# Fitting a nanobody to the charged helices of FliT

A helical surface rich in lysine, arginine and glutamate poses a chemical problem. Its charged groups are well solvated, so a binder must repay the cost of displacing water while also reaching the leucines and isoleucines between them. The target here was such a surface on the flagellar protein FliT from Thermotogales, and the binder was a 116-residue nanobody.

Target sequence: MLNFKRKLSKVLDLTKELYEILNHMLDSDLTDEEHLKRFDEVLTLRGKILKELKDSKNVPRNLDNMRIEIENYERRIVERLRLMKEKMLKELETNSQTLEILKKYSKVFRVSDDRLKTKFDKEA

Starting nanobody: QVQLVESGGGLVRTGGSLRLSCAASGSISDIRSMKWYRQAPGLQREWIATIWSDGDIYYASSVEGRFTGSRENEETVYLYLNNLEPEDTAVYYCEVSLSGSVPSYWGQGTQVTVSS

Computed backbone of the complex, before any changes:
């Protein structure tokens, strides 16, 4: 029983940390491998603790406030993940549009740059 | 103003064991957790273990069963590396997190080299 409360408190702290990492990436316009890796590591650790809590037989009833707070942060995390996905997709679309404009200009001036075209065609 | 010192690294043969230590000092209050990471040359940093202030310990799947964390006191943790393999060759880092706080503090690391 005491062990359950301590572990749930850790889940709450890790859930807050996930939210803070997402906010940092979104607010600073700096989505990089280091921050994504830290997010994944925190999420993995949180998952291990949640698995132990799911296997517990007796759930203390005096933890409703903590569960509600976790759920509130989870909803905020899902919303921030959706915004991050939309932002990343919009950036890909913008880059694709830029490439199409450059291809048009290359054809107008009869400039055939197959190295540039090949690179972007592979990545698109 | 927190300083972290990792120690205990060295050269060991395959199948060998080492004990790493991490000692925190300075303006320390309310340590929440101390974590172990490693980074091999040319690879991304990998989380290894988290040791909580209440004694709970969690491991990455890659080292579970071979590595054992322990806490000597509020400022000092150990990582026992057993059945070492060449793939465990890396610089091992410690990170300290304080209660209700971002930022974390990191040490300079300790080199572990496992020869075949």

Numbering runs sequentially along each chain and follows no antibody scheme. Nothing was measured: all structures and outcomes came from computational prediction. Each step mutated the parent sequence, meaning the best design up to that point.

## Step 1: D56Y, Y59K and S104I

The predicted effect of D56Y, Y59K and S104I was to reduce binding greatly. In the parent's CDR2, D56 formed salt bridges with target K7 and K10, and Y59 made a backbone hydrogen bond to target K48. S104, in CDR3, only grazed target R38. The variant could not be placed reliably on FliT. Losing the carboxylate was a plausible cause, but the three mutations were not separated.

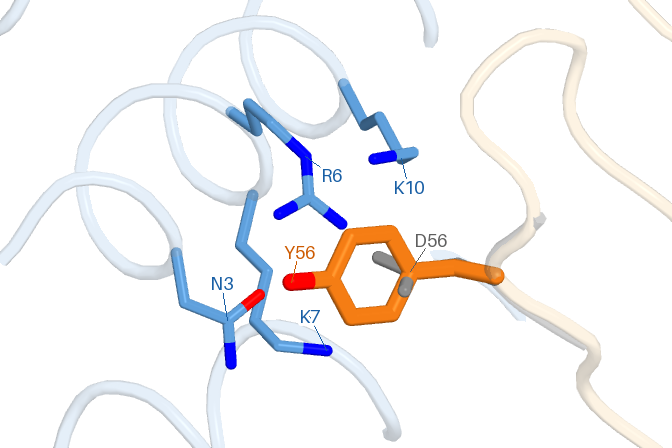
D56Y overlaid on the parent's pose near target N3, R6, K7 and K10, with the old side chain gray, the new one orange and target residues blue. Dashes in these pictures mark polar contacts in a single prediction; only those that persist from model to model count as bonds in the text.

## Step 2: W52F

The W52F variant was predicted to bind about as well as the parent sequence. In CDR2, tryptophan had packed against target K10 and L14; the smaller phenylalanine touched K10, L45 and I49. Elsewhere, binder Y37 gained a hydrogen bond to target E41, while the salt bridges from binder D56 to K7 and binder E95 to R38 disappeared. Gains and losses apparently cancelled, and the parent was kept.

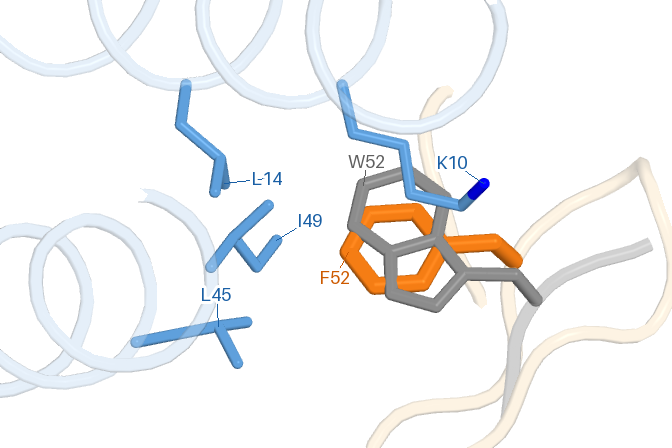
W52F with target K10, L14, L45 and I49.

## Step 3: D54H

After D54H, the computed affinity was far lower. This CDR2 aspartate had formed a salt bridge with target K10, which a mostly neutral histidine could not reproduce. No dependable binding mode emerged.

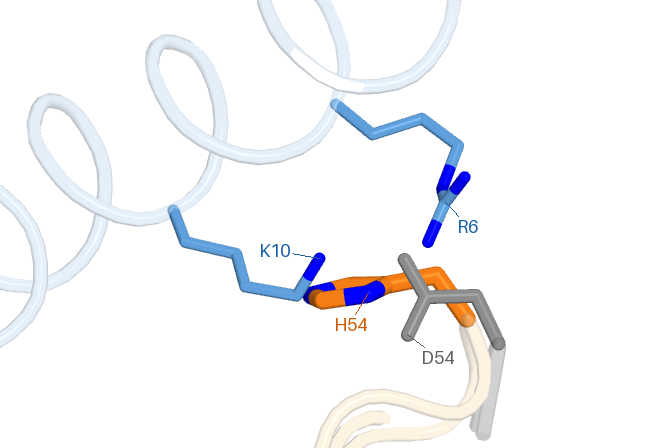
D54H overlaid on the parent's pose beside target R6 and K10.

## Step 4: D54N

Against FliT, the D54N variant performed far worse than the parent sequence in the model, with no settled orientation. Asparagine nearly matches aspartate in shape and still forms hydrogen bonds, so the missing negative charge beside target K10 was the likeliest explanation.

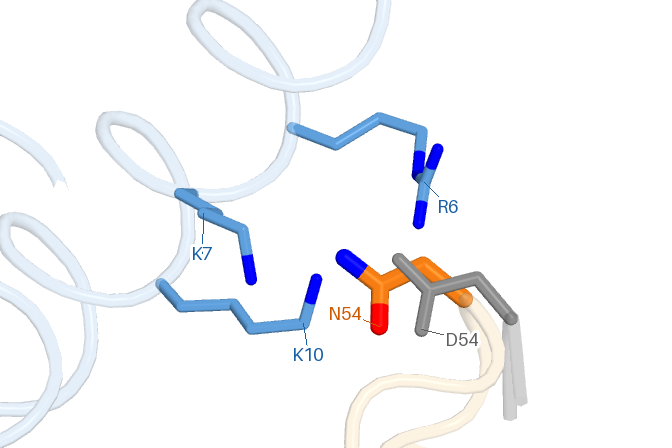
D54N overlaid on the parent's pose beside target R6, K7 and K10.

## Step 5: D56G

Introducing D56G sharply lowered the predicted affinity. Glycine removed the side chain that paired with target K7 and K10 and lay against K10, and it may also have loosened the loop. The modelled complex became uncertain.

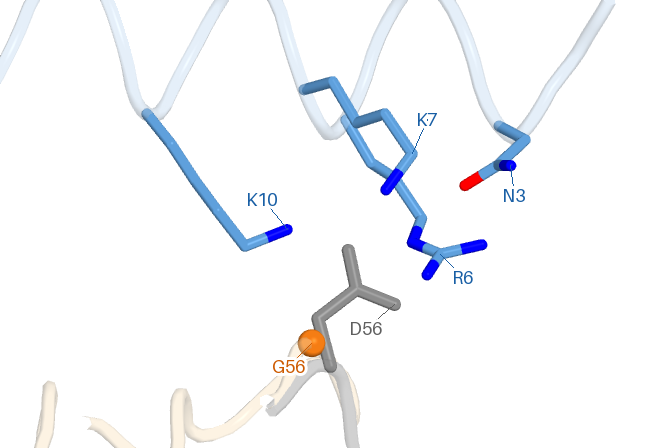
D56G overlaid on the parent's pose near target N3, R6, K7 and K10.

## Step 6: W52F, D56F and Y58R

Together, W52F, D56F and Y58R greatly reduced modelled binding, leaving no credible pose. Y58 in CDR2 had packed against target L45, K48, I49 and E52 and hydrogen-bonded to K7 and E52. Arginine brought positive charge toward those lysines just as D56F removed a negative one. Since W52F alone was neutral, suspicion fell on these two mutations.

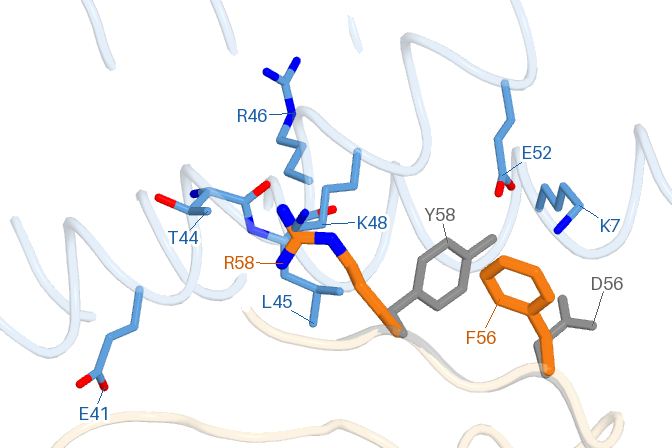
Y58R and D56F overlaid on the parent's pose, with target K7, E41, T44, L45, R46, K48 and E52.

## Step 7: D56P

The D56P variant was likely to bind far less avidly than the parent sequence, according to a prediction that found no clear placement. Proline restricts the backbone whereas glycine frees it, yet both deleted the carboxylate facing target K7 and K10. That shared loss suggested the side chain itself mattered.

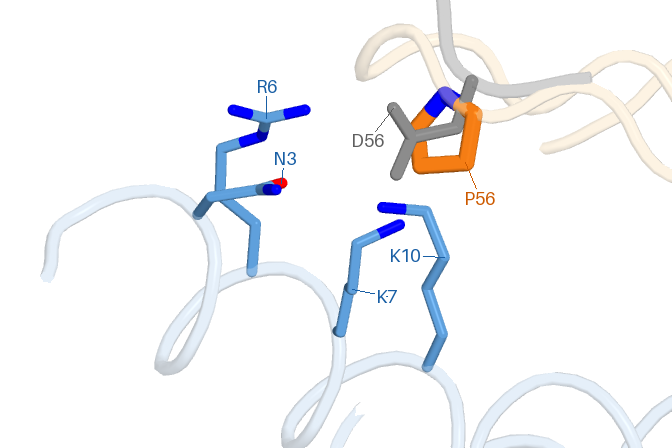
D56P overlaid on the parent's pose near target N3, R6, K7 and K10.

## Step 8: D56Q, Y59D and E95Y

After D56Q, Y59D and E95Y, the expected affinity was far lower and the pose unresolved. Two ion-pairing groups were gone: D56, and E95 in CDR3, the partner of target R38. A new carboxylate at 59, whose backbone had bonded to target K48, evidently did not compensate.

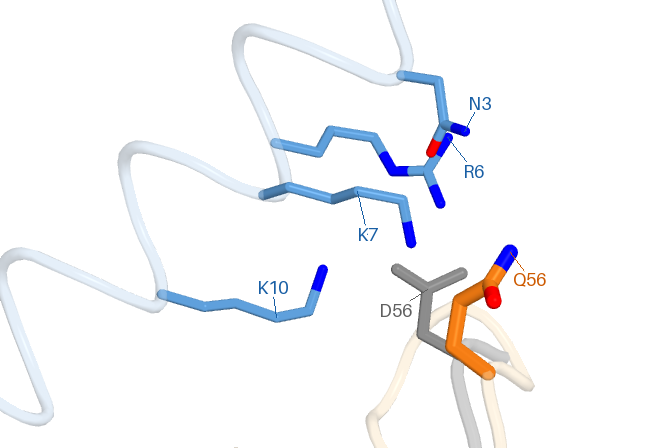
D56Q overlaid on the parent's pose near target N3, R6, K7 and K10.

## Step 9: K35E, T50I and Y58D

The variant combining K35E, T50I and Y58D performed far worse than the parent sequence in prediction and could not be positioned with confidence. K35E, in CDR1, might have relieved repulsion from target R38, and T50I, in CDR2, offered more hydrocarbon to target L45. Y58D, however, replaced a broadly packed ring with a small acid near target E52, which could have masked any benefit.

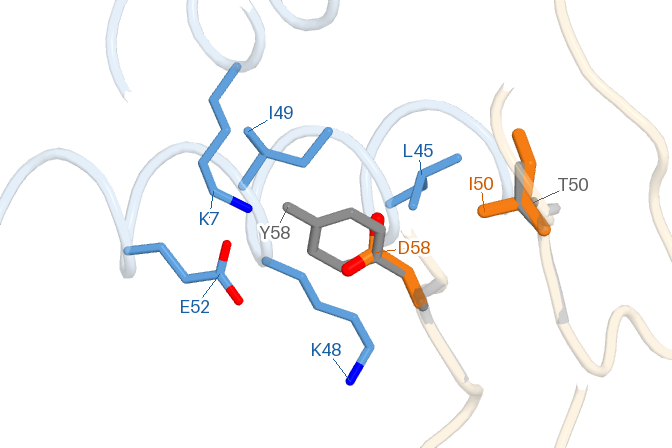
Y58D and T50I overlaid on the parent's pose, with target K7, L45, K48, I49 and E52.

## Step 10: M34Y, I57V and V102I

Introducing M34Y, I57V and V102I raised the predicted affinity, and this variant became the parent sequence. Positions 34 (CDR1) and 57 (CDR2) had no persistent target contact before or after. In CDR3, V102 had packed against target E20, and the longer isoleucine also reached H24.

The wider interface shifted too. Binder W52 gained packing on target L45, binder E64 a salt bridge to K48, and binder G100 a backbone hydrogen bond to E20. Contacts from binder W47, T50 and D56 to target K48, L45 and K7, respectively, were lost. V102I offered the most direct explanation, but indirect effects of the other two could not be excluded.

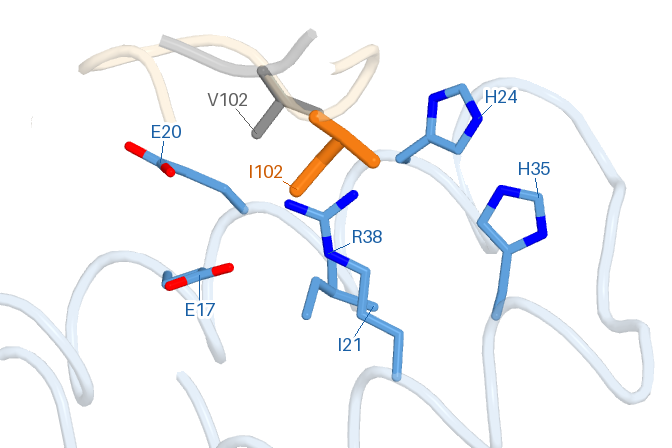
V102I, with the old binder overlaid on the new pose, near target E17, E20, I21, H24, H35 and R38.

## Step 11: W52F

In the new background, the computed effect of W52F was to improve binding, and it was carried forward. Phenylalanine retained tryptophan's contacts with target K10, L14 and L45 and added I49. Binder T50 regained L45, and binder R32 packed against target E17. Unlike in step 2, the ring reached I49 without surrendering L14, which may explain why the same mutation now helped.

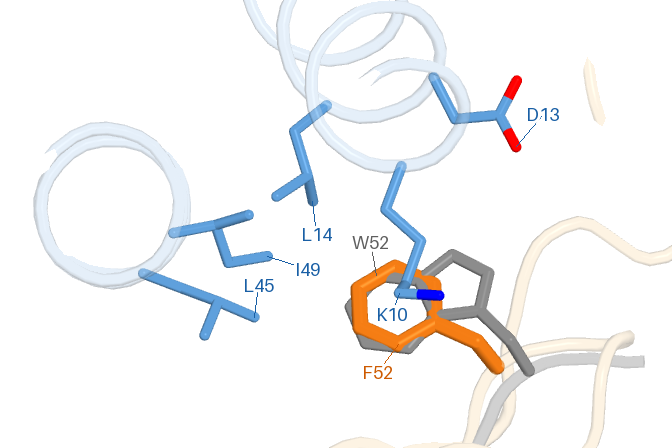
W52F with target K10, D13, L14, L45 and I49.

## Step 12: F52H, D54Y and S104Y

The F52H, D54Y and S104Y variant was expected to bind far less avidly than the parent sequence. Histidine made the ring facing the hydrophobic patch more polar, D54Y removed an acid that now paired with both target R6 and K10, and S104Y added bulk near target R38. No reliable pose remained to distinguish their effects.

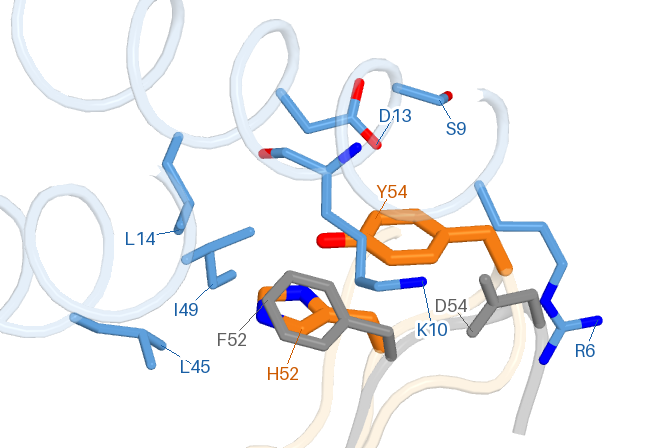
F52H and D54Y overlaid on the parent's pose, with target R6, S9, K10, D13, L14, L45 and I49.

## Step 13: F52N, D56E and S104D

After F52N, D56E and S104D, the modelled affinity was far lower, with no convincing complex. Asparagine was probably too small and polar for target L14, L45 and I49. D56E preserved the charge now facing target R6 and K10, and S104D added an acid near R38, but neither could be judged separately.

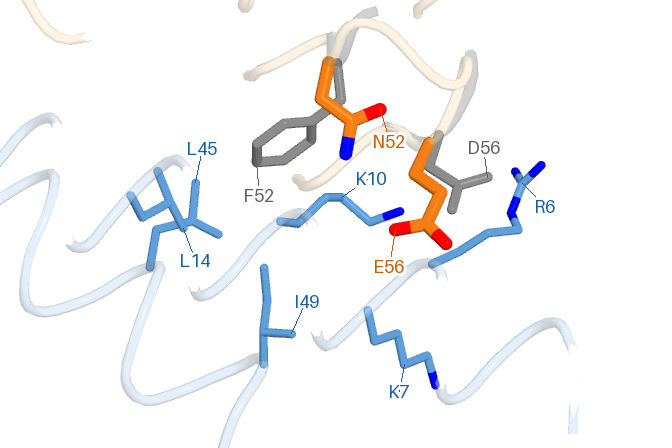
F52N and D56E overlaid on the parent's pose, with target R6, K7, K10, L14, L45 and I49.

## Step 14: R32S

The R32S variant was predicted to perform worse than the parent sequence. From CDR1, R32 had lain against target D13 and E17 and formed a salt bridge with E20. Serine, short and uncharged, held no lasting contact. Binder F52 also lost target L14, and binder G100 its bond to E20. Renewed contacts from binder D56 and Y58 to target K7 apparently could not make up the difference.

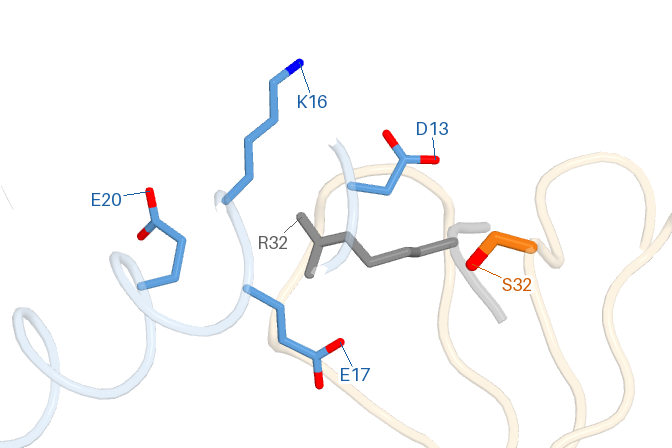
R32S with target D13, K16, E17 and E20.

## Step 15: F52Y, P103K and S104N

Introducing F52Y, P103K and S104N greatly lowered the computed affinity. Y52 touched only target K10, suggesting that its hydroxyl suited the L14, L45 and I49 patch poorly. In CDR3, K103 lost proline's faint contact with target H24, and N104 remained marginal to R38. Salt bridges from binder R32 to E20 and binder K35 to E17 also vanished, so the damage extended beyond position 52 and could not be assigned to one mutation.

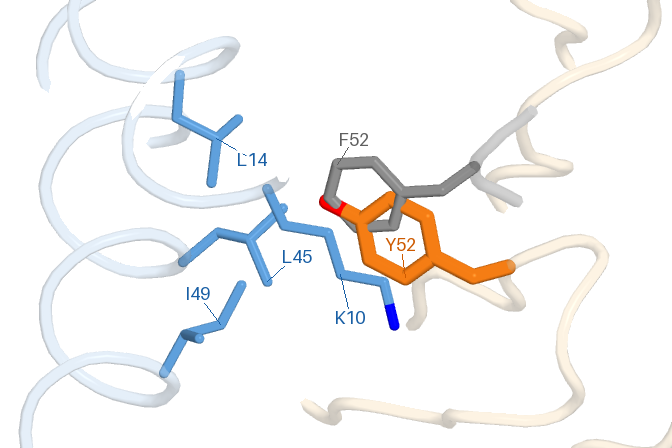
F52Y with target K10, L14, L45 and I49.

## Step 16: G100L

The predicted effect of G100L was to reduce binding. The glycine backbone in CDR3 had hydrogen-bonded to target E20, whereas leucine merely brushed that residue, and binder R32 lost its packing on target E17. Glycine may have permitted a close approach or a loop conformation unavailable to leucine.

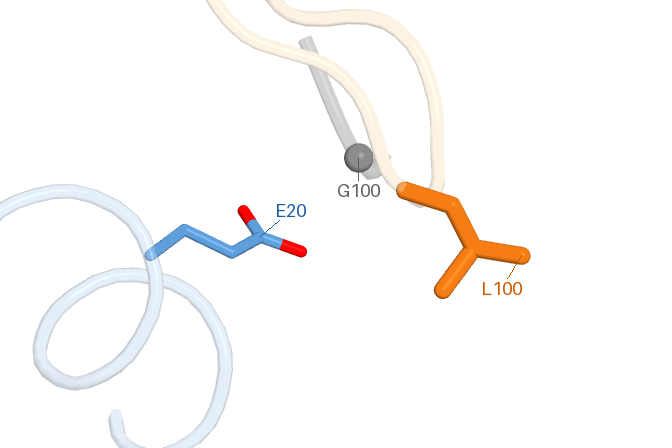
G100L beside target E20.

## Step 17: R32G, D54N and D56S

The R32G, D54N and D56S variant was modelled as binding far less avidly than the parent sequence and had no well-defined pose. It lacked the arginine paired with target E20 and both acids paired with target R6 and K10. The result agreed with earlier single mutations at all three positions.

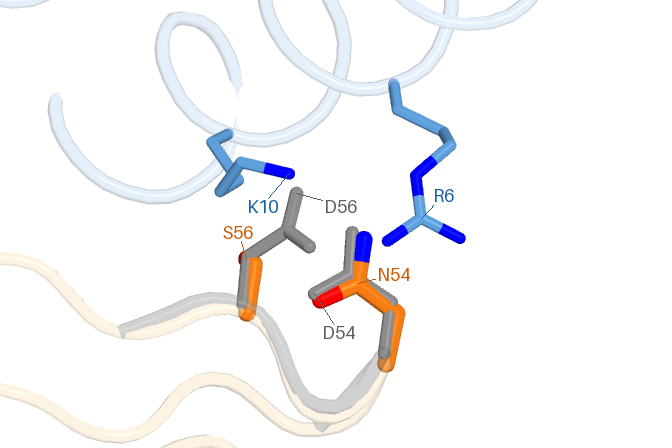
D54N and D56S overlaid on the parent's pose beside target R6 and K10.

## Step 18: D54Y

After D54Y alone, the predicted affinity was far lower and the placement unreliable. Tyrosine could not replace the salt bridges to target R6 and K10. Histidine, asparagine and tyrosine differ in shape, so their common outcome pointed to a need for negative charge.

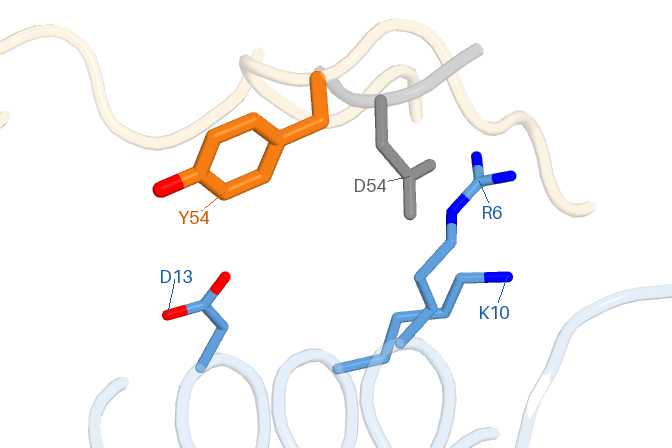
D54Y overlaid on the parent's pose near target R6, K10 and D13.

## Step 19: R32Y, K35A and Y58S

The variant carrying R32Y, K35A and Y58S performed far worse than the parent sequence in the model, with no trustworthy pose. The two CDR1 mutations removed salt bridges to target E20 and E17. Y58S removed a ring spanning target K10, L45, K48, I49 and E52. Any of these losses could have contributed.

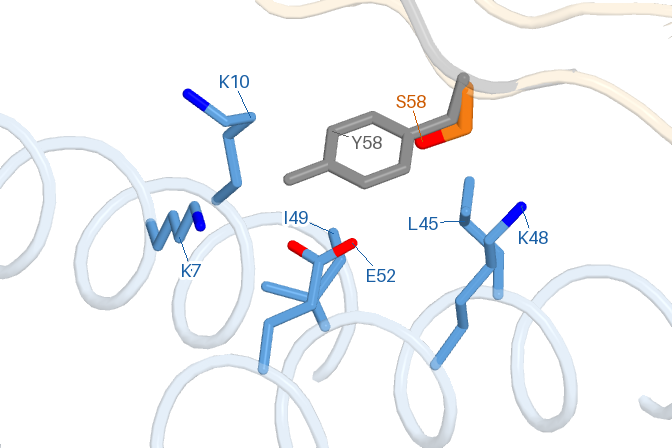
Y58S overlaid on the parent's pose, with target K7, K10, L45, K48, I49 and E52.

## The best design and what FliT favors

The best design came from step 11 and carried M34Y, W52F, I57V and V102I. It was predicted to bind far better than the starting nanobody, although its interface was modelled with only moderate confidence.

Final nanobody: QVQLVESGGGLVRTGGSLRLSCAASGSISDIRSYKWYRQAPGLQREWIATIFSDGDVYYASSVEGRFTGSRENEETVYLYLNNLEPEDTAVYYCEVSLSGSIPSYWGQGTQVTVSS

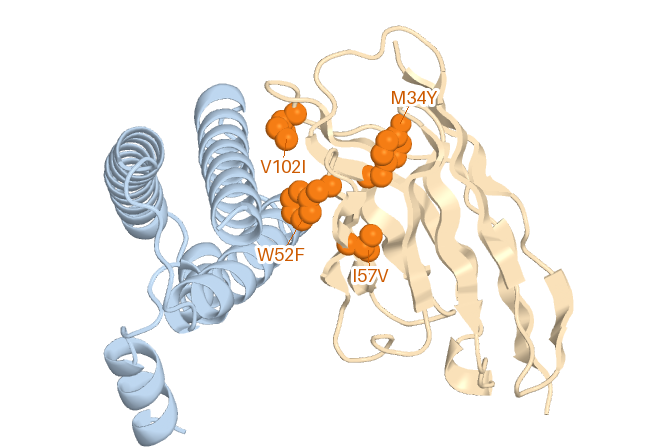
The whole final complex, with the target pale blue, the binder pale orange and side chains that differ from the start as orange spheres.

The predictions favored a hydrophobic center bordered by complementary charges. Target L14, L45 and I49 were best served by phenylalanine at binder position 52, with Y58 packing alongside and hydrogen-bonding to target E52. Polar replacements at 52 and all replacements at 58 fared badly, though only in combinations.

Target R6 and K10 called for the aspartates at binder positions 54 and 56, where every uncharged substitution accompanied a large predicted loss. The acidic stretch of target D13, E17 and E20 suited the long, basic R32, supported by K35. Binder E64 and E95 paired with target K48 and R38, although their individual importance was not isolated.

In CDR3, the predictions favored glycine at 100 and, less certainly, isoleucine at 102 against target E20 and H24. They argued against neutralizing the CDR2 aspartates, shortening R32, adding polarity over the hydrophobic patch or adding bulk at 100.